Target, a phosphopantetheine-binding protein from Methylobacterium sp. J-068 (possibly one domain of it): RPDGSPDQPDAPLTPTEAALAAIWSEVLGVPDIARTDNFFERGGHSLSLTRMATRLRQQHGIDLPLRTLFEAPTLGALATLVDGHDSGPADAELDTMSSLLAALEHAE

Starting binder, a 92-residue minibinder: SYAMMRYVKEIVLESMRPFIGVAREAVAKAKEPGINLREVIKVVREQIQLFKDVLKEIKKARTDEEFEKILETFLRKNRRLMKKLKRLLNPQ

Structure prediction before any mutation:
């Protein structure tokens, strides 16, 4: 099973995880948010999840559907969804580049 | 930081569109006399690999110092490759 990076609970948080952890700590009133922590197990509920989503938008320009936040309740899983949400434009451009290279190779 | 990571990603993404434009010109000129097509293909391959590599490096980086180094290296290599590609397509 691929586990993405980072794979270990004590690895430094990614920049996305750190940004989310800061917001979770504020919204939940608790310190020391780990990658494996579940928002609801650390005291979160539907209203505080909405507050977290609002802070994400205000502080970082991250605008994820509320349903997505319910479905990815751990810090690490949510960070992965945030990062994946932003990958689409680069992937489309890389596909275009690959097509152009193939066209050049065919002309050789 | 998240902000620095996003800034670097945005610069890389904004650099893709000018390259795609020049690569389309390369396709249009591929059979013209005077075009060293083997070198054009080599440079286009290198540039695509640069984009792939920098996106991987961004995913691995953690500190603003790492992001700054990634950006500086990318901008230097991108400028060099774009200049070379433009010269190959306009040999004067």
């Amino acid at each position: 099973r691929p586990d993405g990076s980072p794979d270990q609970p004590d690895a430094p948080l990614t920049p996305t995880e750190a940004a989310l952890a800061a917001i979770w700590s504020e919204v939940l009133g608790v310190p020391d948010i780990a990658r494996t922590d579940n928002f609801f197990e650390r005291g979160g509920h539907s209203l505080s999840l909405t507050r977290m989503a609002t802070r994400l938008r205000q502080q970082h320009g991250i605008d994820l559907p509320l349903r997505t936040l319910f479905e990815a309740p751990t810090l690490g899983a949510l960070a992965t969804l945030v990062d994946g949400h932003d990958s689409g434009p680069a992937d489309a451009e890389l596909d275009t580049m690959s097509s152009l290279l193939a066209a050049l190779e065919h002309a050789e | 930081s998240y902000a620095m990571m996003r800034y670097v990603k945005e610069i890389v993404l904004e650099s893709m569109r000018p390259f795609i434009g020049v690569a389309r010109e390369a396709v249009a000129k591929a059979k013209e006399p005077g075009i060293n097509l083997r070198e054009v293909i080599k440079v286009v391959r290198e540039q695509i690999q640069l984009f792939k590599d920098v996106l991987k490096e961004i995913k691995k980086a953690r500190t603003d110092e790492e992001f700054e180094k990634i950006l500086e290296t990318f901008l230097r290599k991108n400028r060099r490759l774009m200049k070379k590609l433009k010269r190959l397509l306009n040999p004067q």

The site has two parts. The binder's first two helices lie along the target's C-terminal helix, against Ala90, Leu94, Met97, Leu100, Leu101 and Leu104, with glutamates nearby. The binder's N-terminal end, a loop and its third helix meet a patch around target Pro15. All structures and binding effects here are computed, not measured. Each candidate is compared with the reference, the best design so far.

## Candidate 1: positions 5 and 55

Mutating binder Met5 to Gln and Leu55 to Met gives a predicted gain. In helix 1, Met5 rests on target Pro15, whereas the Gln amide hydrogen-bonds to target Thr16. In helix 2, Leu55 only grazes the target, while flexible Met settles against target Ala90. Binder Lys9 gains a hydrogen bond to target Ser87, and binder Arg6 trades its salt bridge with target Asp86 for a hydrogen bond to the target's His60 backbone. Either mutation may be responsible, and both enter the reference.

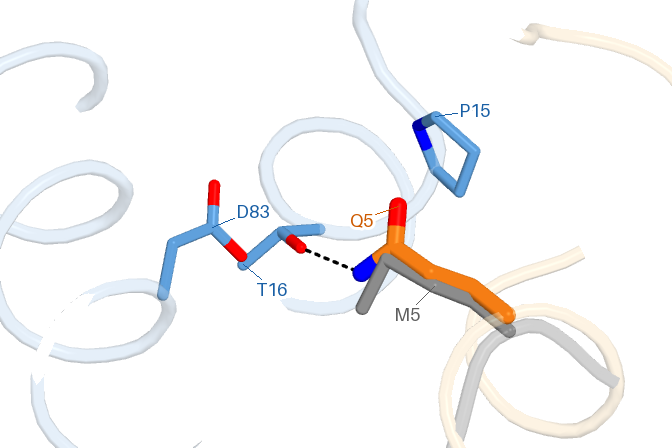
Binder Met5 to Gln near target Pro15, Thr16 and Asp83, with the old side chain gray, the new one orange and target residues blue. Dashes in these pictures mark polar contacts in a single prediction; the text follows the consensus of the predictions, so the two can differ.

## Candidate 2: positions 1, 23 and 59

Binder Ser1 to Val, Ala23 to Trp and Lys59 to Arg produce a large predicted loss. No reliable bound arrangement emerges, so the cause is uncertain. Ser1 and Lys59 have little or no target contact, but Ala23 sits against target Leu100, where an indole may not fit. The reference stands.

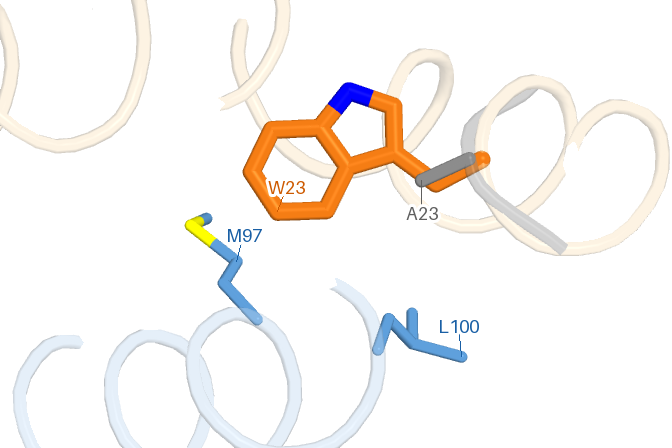
Binder Ala23 to Trp, overlaid on the reference pose, with target Met97 and Leu100.

## Candidate 3: positions 13 and 23

With Leu13 to Trp and Ala23 to Val, the candidate is a poorer predicted binder and is set aside. Both larger helix 1 side chains keep their target partners, Pro89 and Ala90 for Trp13 and Leu100 for Val23. However, binder Met16 loses target Leu94 and binder Val40 loses target Leu104, suggesting that added bulk disturbs neighboring packing.

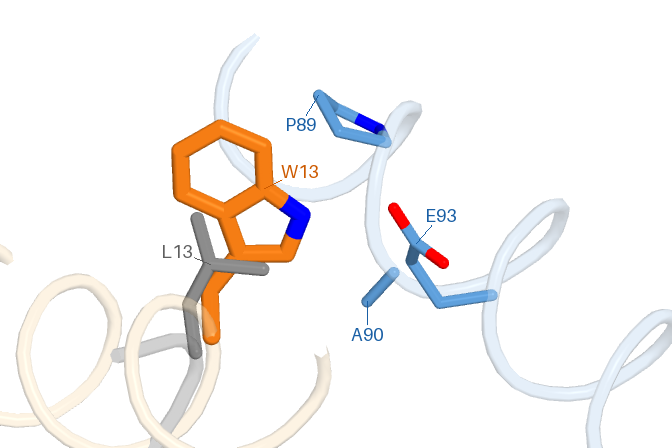
Binder Leu13 to Trp beside target Pro89, Ala90 and Glu93.

## Candidate 4: positions 9 and 52

Binder Lys9 to Gln and Lys52 to Arg are expected to enhance affinity. Gln9 gives up the hydrogen bond to target Ser87 and just brushes target Asp86, with which binder Arg6 regains its salt bridge. In helix 2, Lys52 scarcely reaches target Leu94; the longer Arg lies against it and hydrogen-bonds to target Ser98. These contacts plausibly outweigh the lost bond, and the pair is carried forward.

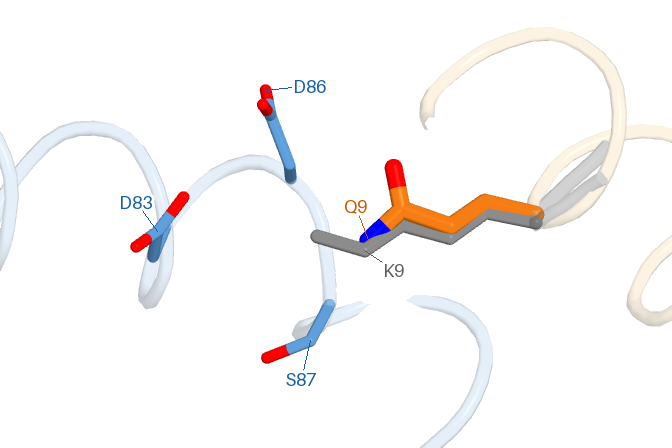
Binder Lys9 to Gln near target Asp83, Asp86 and Ser87.

## Candidate 5: positions 2 and 41

Changing binder Tyr2 to Gln and Ile41 to Lys is predicted to destabilize the complex greatly, leaving its geometry uncertain. In the reference, Tyr2 nestles among target Pro15, Thr16, Ala19, His60, Ile62 and Val82 and hydrogen-bonds to target Asp86. Ile41 covers target Leu104, Glu105 and Glu108. Gln lacks the ring's broad surface and Lys brings charge near a leucine, so either could be costly. Neither is kept.

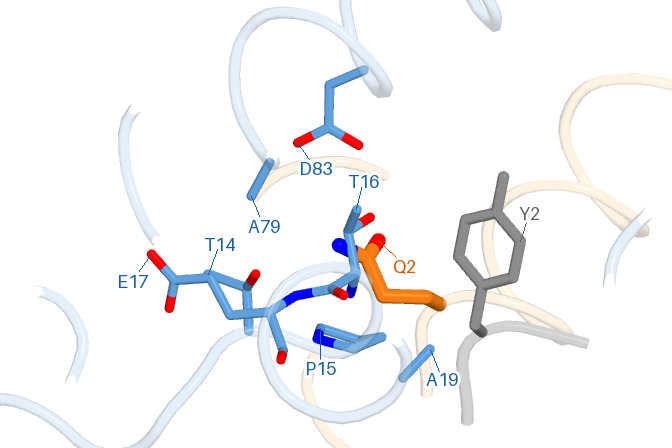
Binder Tyr2 to Gln, overlaid on the reference pose, near target Pro15, Thr16, Ala19 and Asp83.

## Candidate 6: positions 6 and 31

A large predicted loss follows binder Arg6 to His and Lys31 to Tyr, and both are dropped. Loop residue Tyr31 touches target Ala107 as Lys does. His6, shorter and mostly neutral, loses the salt bridge to target Asp86, and binder Tyr2 slips from target Pro15, Ile62 and Val82. Arg6 may help hold this end of helix 1 in place.

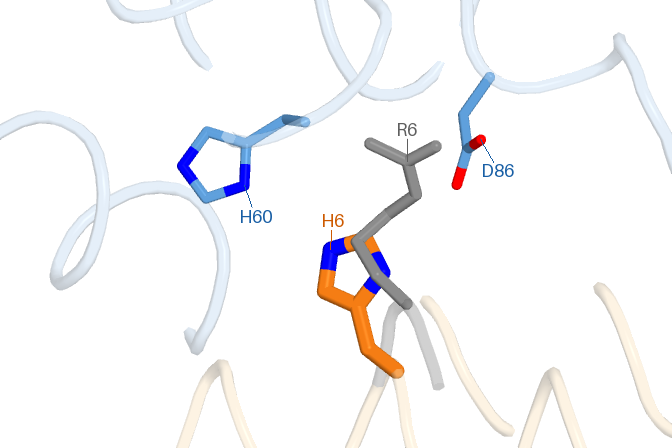
Binder Arg6 to His with target His60 and Asp86.

## Candidate 7: positions 16 and 24

Binder Met16 to Ala and Arg24 to Leu are expected to reduce affinity sharply. Met16 spans target Ala90, Glu93 and Met97, while Ala's methyl hardly reaches Met97. Leu24 preserves the contact with target Leu100, so a gap in the middle of helix 1's binding face is the likelier explanation. The reference is unchanged.

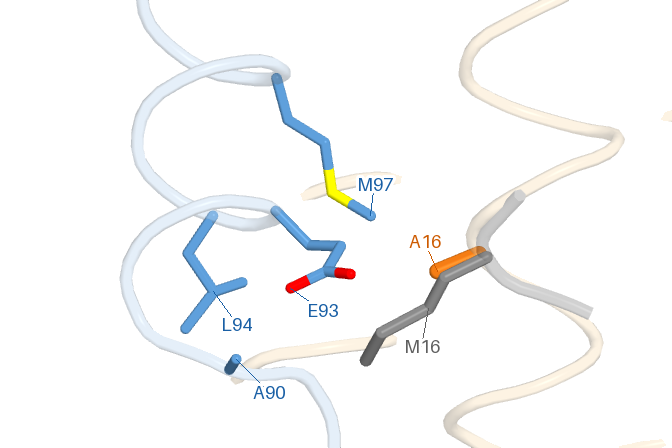
Binder Met16 to Ala opposite target Ala90, Glu93, Leu94 and Met97.

## Candidate 8: positions 37 and 62

Leu37 to Lys with Arg62 to Ile makes a much poorer predicted binder, which is discarded. Its placement on the target is unresolved. The original residues occupy opposite ends of the interface: binder Leu37 against target Ala107 and Glu108, and binder loop residue Arg62 against target Thr14. Lys may cover the first patch less well, and branched Ile may not reach the second.

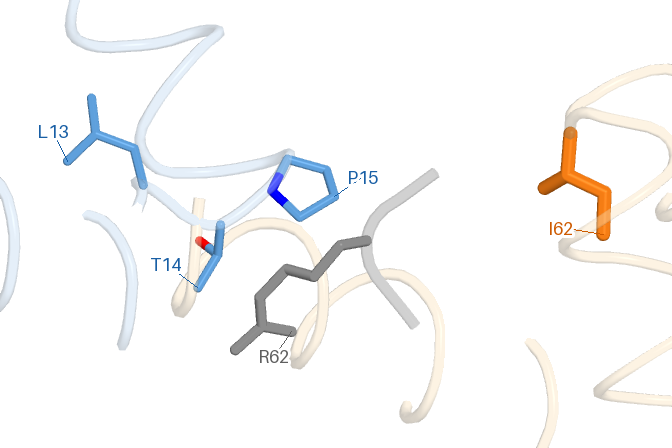
Binder Arg62 to Ile, overlaid on the reference pose, near target Leu13, Thr14 and Pro15.

## Candidate 9: positions 24, 31 and 52

For binder Arg24 to Phe, Lys31 to Phe and Arg52 to Ala, the result is a large predicted loss. Phe24 touches target Thr96 as well as Leu100, and Phe31 retains target Ala107. Ala52, however, abandons target Leu94 and Ser98, and binder Met16 loses target Ala90 and Glu93. The added aromatic surface appears not to compensate, and nothing is retained.

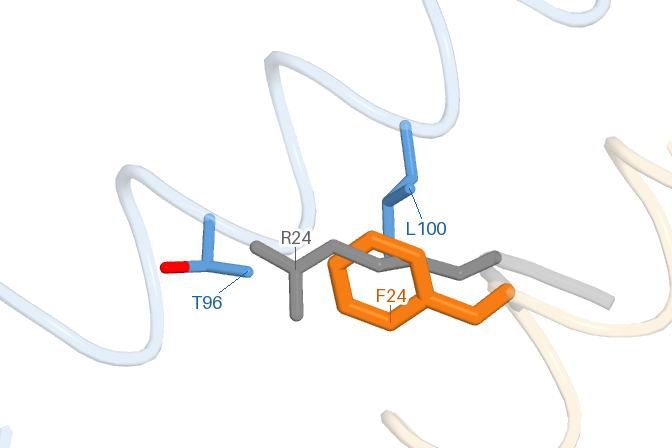
Binder Arg24 to Phe beside target Thr96 and Leu100.

## Candidate 10: positions 1, 37 and 41

Binder Ser1 to Lys, Leu37 to Ile and Ile41 to Phe are predicted to destabilize the complex strongly. No dependable pose is found. Leu37 and Ile41 cradle the target helix from Leu104 to Glu108; since both replacements remain hydrophobic, shape may matter here, though the new charge at position 1 cannot be excluded. The reference holds.

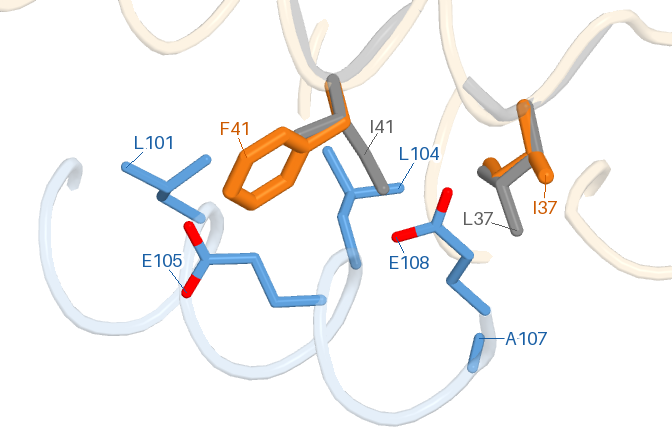
Binder Ile41 to Phe and Leu37 to Ile, overlaid on the reference pose, along target Leu101, Leu104, Glu105, Ala107 and Glu108.

## Candidate 11: positions 16 and 48

Mutating binder Met16 to Glu and Ile48 to Leu is expected to reduce affinity greatly, so neither advances. Glu16 loses target Ala90 and Met97 and touches only target Glu93, a like charge. In helix 2, Ile48 bridges target Met97 and Leu101, but its isomer reaches only Met97. Both mutations thin the central hydrophobic packing, a likely cause.

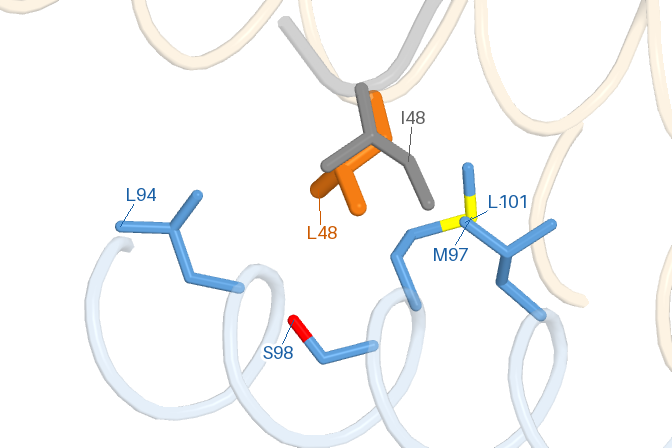
Binder Ile48 to Leu facing target Leu94, Met97, Ser98 and Leu101.

## Candidate 12: positions 6 and 52

The candidate bearing Arg6 to Gln and Arg52 to His is a far poorer predicted binder. Neutral Gln6 loses target Asp86, while His52 keeps target Leu94 without the bond to Ser98. As with His6, binder Tyr2 loses target Ile62 and Val82, again suggesting that Arg6 supports its neighbor. Both arginines stay in the reference.

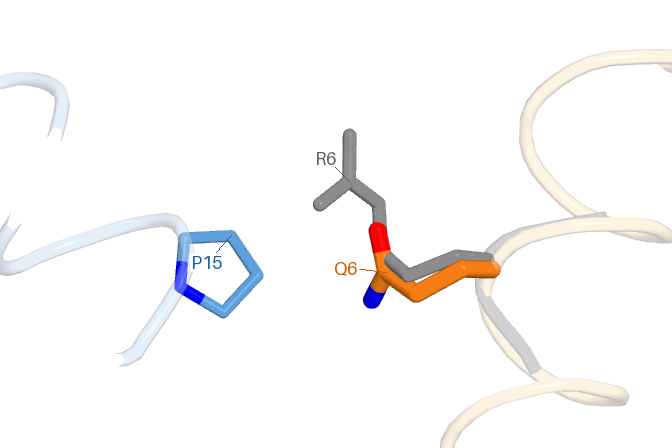
Binder Arg6 to Gln near target Pro15, with the reference binder overlaid on the new pose.

## Candidate 13: positions 18, 24 and 31

Binder Pro18 to Lys, Arg24 to Lys and Lys31 to Asn are predicted to stabilize the complex. The contacts explain little: position 18 stays off the target, Lys24 keeps target Leu100, Asn31 loosens contact with target Ala107, and binder Arg17 now meets target Glu93. Removing proline, which lacks a backbone NH, may steady helix 1, but that effect is not isolated. All three mutations join the reference.

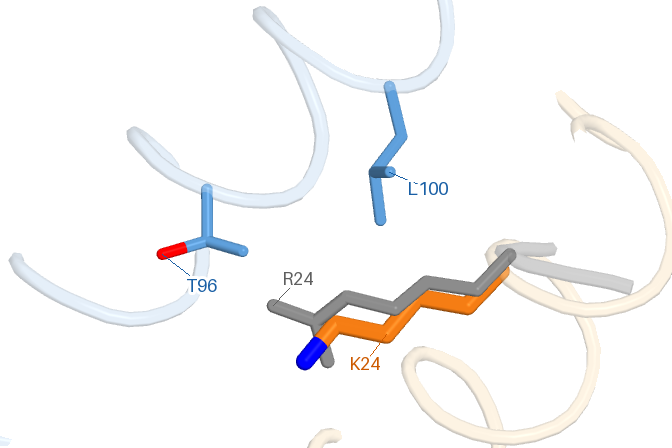
Binder Arg24 to Lys beside target Thr96 and Leu100.

## Candidate 14: positions 1 and 67

Together, binder Ser1 to Pro and Phe67 to Met bring a large predicted loss. Pro1 gains packing against target Pro15, but Met67 in helix 3 loses the contact Phe makes there. Binder Met16 and Arg52 also leave target Leu94. An aromatic face suits a proline ring, and its removal may shift the binder. The pair is dropped.

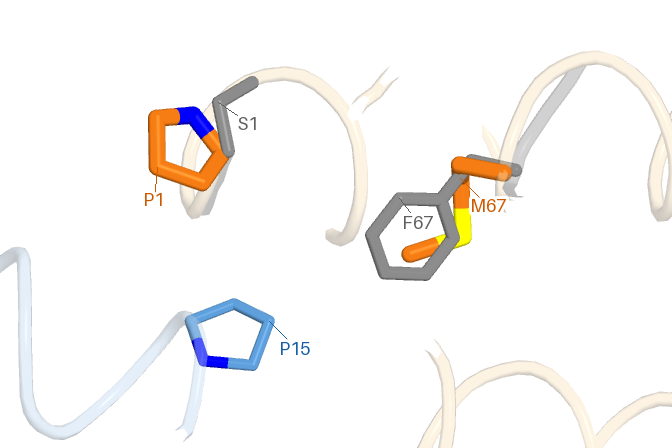
Binder Ser1 to Pro and Phe67 to Met around target Pro15.

## Candidate 15: positions 2, 20 and 44

Binder Tyr2 to Ser, Ile20 to Asp and Val44 to Ala are expected to reduce affinity severely, and none is kept. Without a trustworthy pose, only the old contacts offer clues. Ser cannot fill Tyr2's pocket, and Ala offers less than Val44 to target Leu101 and Leu104. Ile20 lies on target Glu93, Thr96 and Met97, where Asp would risk both burial and repulsion.

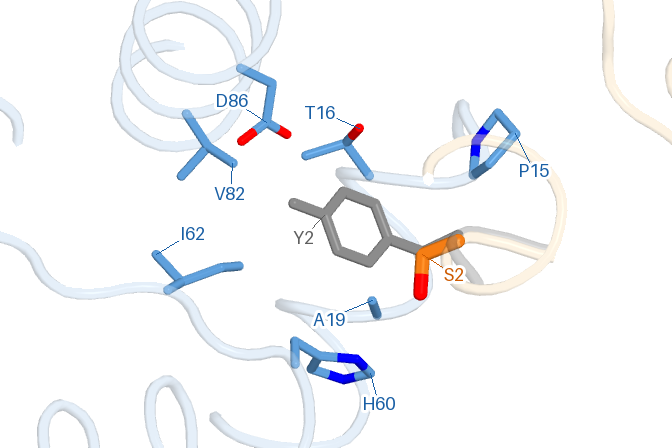
Binder Tyr2 to Ser, overlaid on the reference pose, among target Pro15, Thr16, Ala19, His60, Ile62, Val82 and Asp86.

## Candidate 16: positions 37 and 62

A much poorer predicted binder results from Leu37 to Phe and Arg62 to Met, with no clearly defined complex. Phe may crowd target Ala107 and Glu108, while Met keeps a long chain near target Thr14 but lacks Arg's charged tip. Their effects cannot be separated, and the reference remains.

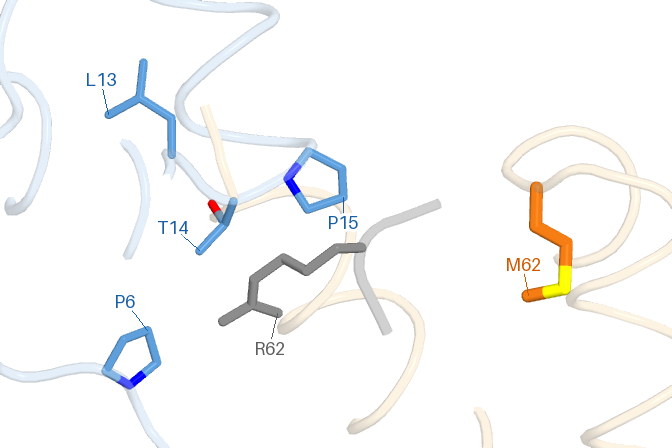
Binder Arg62 to Met, overlaid on the reference pose, near target Pro6, Leu13, Thr14 and Pro15.

## Candidate 17: positions 9, 51 and 61

Binder Gln9 to Lys, Phe51 to Tyr and Ala61 to Glu are predicted to destabilize the complex substantially. The local changes look too small to explain this: Lys9 skims target Asp86 and Pro89, Tyr51 keeps target Met97, and Glu61 loses a faint contact with target Pro15. Elsewhere, binder Tyr2 and Gln5 both lose target Thr16, suggesting displacement of the N-terminal end. The mutations are discarded.

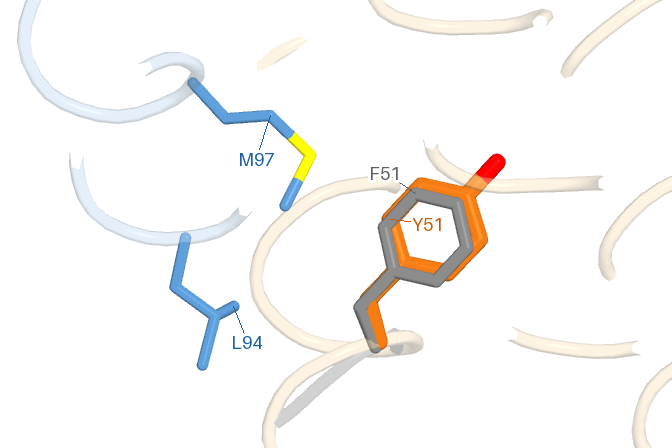
Binder Phe51 to Tyr near target Leu94 and Met97, with the reference binder overlaid on the new pose.

## Candidate 18: positions 52 and 62

Changing binder Arg52 to Glu and Arg62 to Lys leads to a large predicted loss. Shorter Glu52 hardly meets target Leu94 and adds negative charge beside an acidic helix. Lys62 keeps its charge yet leaves target Thr14, only grazing Pro15, and binder Gln5 loses its bond to target Thr16. Arginine's reach may matter at both positions, and the reference keeps both arginines.

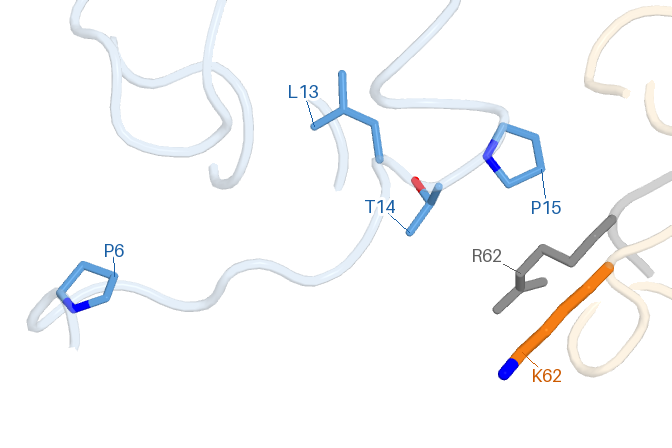
Binder Arg62 to Lys near target Pro6, Leu13, Thr14 and Pro15.

## Candidate 19: positions 2, 6 and 24

Binder Tyr2 to His, Arg6 to Asp and Lys24 to Met are expected to reduce affinity markedly and are not adopted. Met24 still lies on target Leu100, but His2 and Asp6 make no lasting target contact, and binder Gln5 loses target Thr16. A smaller ring, together with a charge that would repel target Asp86, plausibly releases this end of the helix.

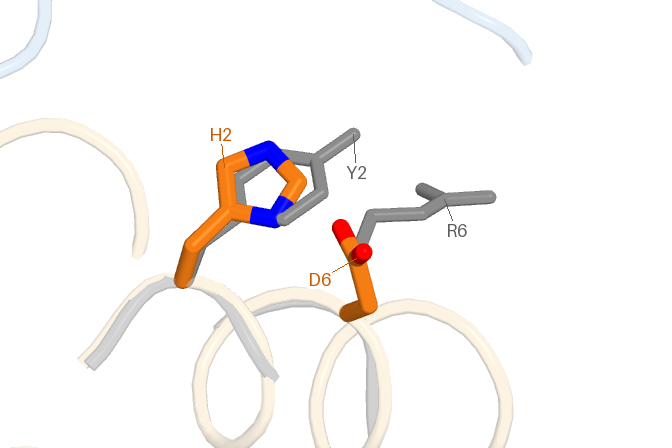
Binder Tyr2 to His and Arg6 to Asp, with the reference binder overlaid on the new pose and no target residue close enough to draw.

The best design overall is candidate 13: SYAMQRYVQEIVLESMRKFIGVAKEAVAKANEPGINLREVIKVVREQIQLFRDVMKEIKKARTDEEFEKILETFLRKNRRLMKKLKRLLNPQ

It combines Met5 to Gln, Lys9 to Gln, Pro18 to Lys, Arg24 to Lys, Lys31 to Asn, Lys52 to Arg and Leu55 to Met. It shows a large predicted gain over the starting binder, with a confidently modelled interface.

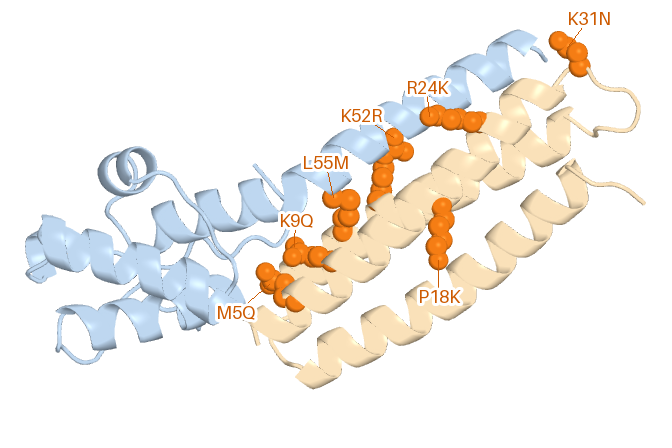
The final complex, with the target pale blue, the binder pale orange and side chains that differ from the start as orange spheres.

Because mutations always come in groups, preferences at single positions are inferences. Around target Pro15, the predictions favor binder Tyr2 filling the pocket, Gln5 bonding to target Thr16, Arg6 pairing with target Asp86, Arg62 reaching target Thr14 and an aromatic Phe67.

Along the target's C-terminal helix, they favor closely fitted nonpolar side chains: binder Leu13, Met16, Ile20, Leu37, Ile41, Val44, Ile48, Phe51 and Met55. Long basic residues suit the margins, with binder Arg17 and Arg45 pairing with target Glu93 and Glu105, and binder Lys24 and Arg52 resting on target Leu100 and Leu94.

The predictions disfavor shrinking binder Tyr2 or Met16, adding bulk at binder positions 13 and 23, and placing acids opposite this acidic surface. Even conservative swaps at binder positions 37, 48 and 62 occur in poorer predicted binders, so side-chain shape deserves as much attention as chemical class.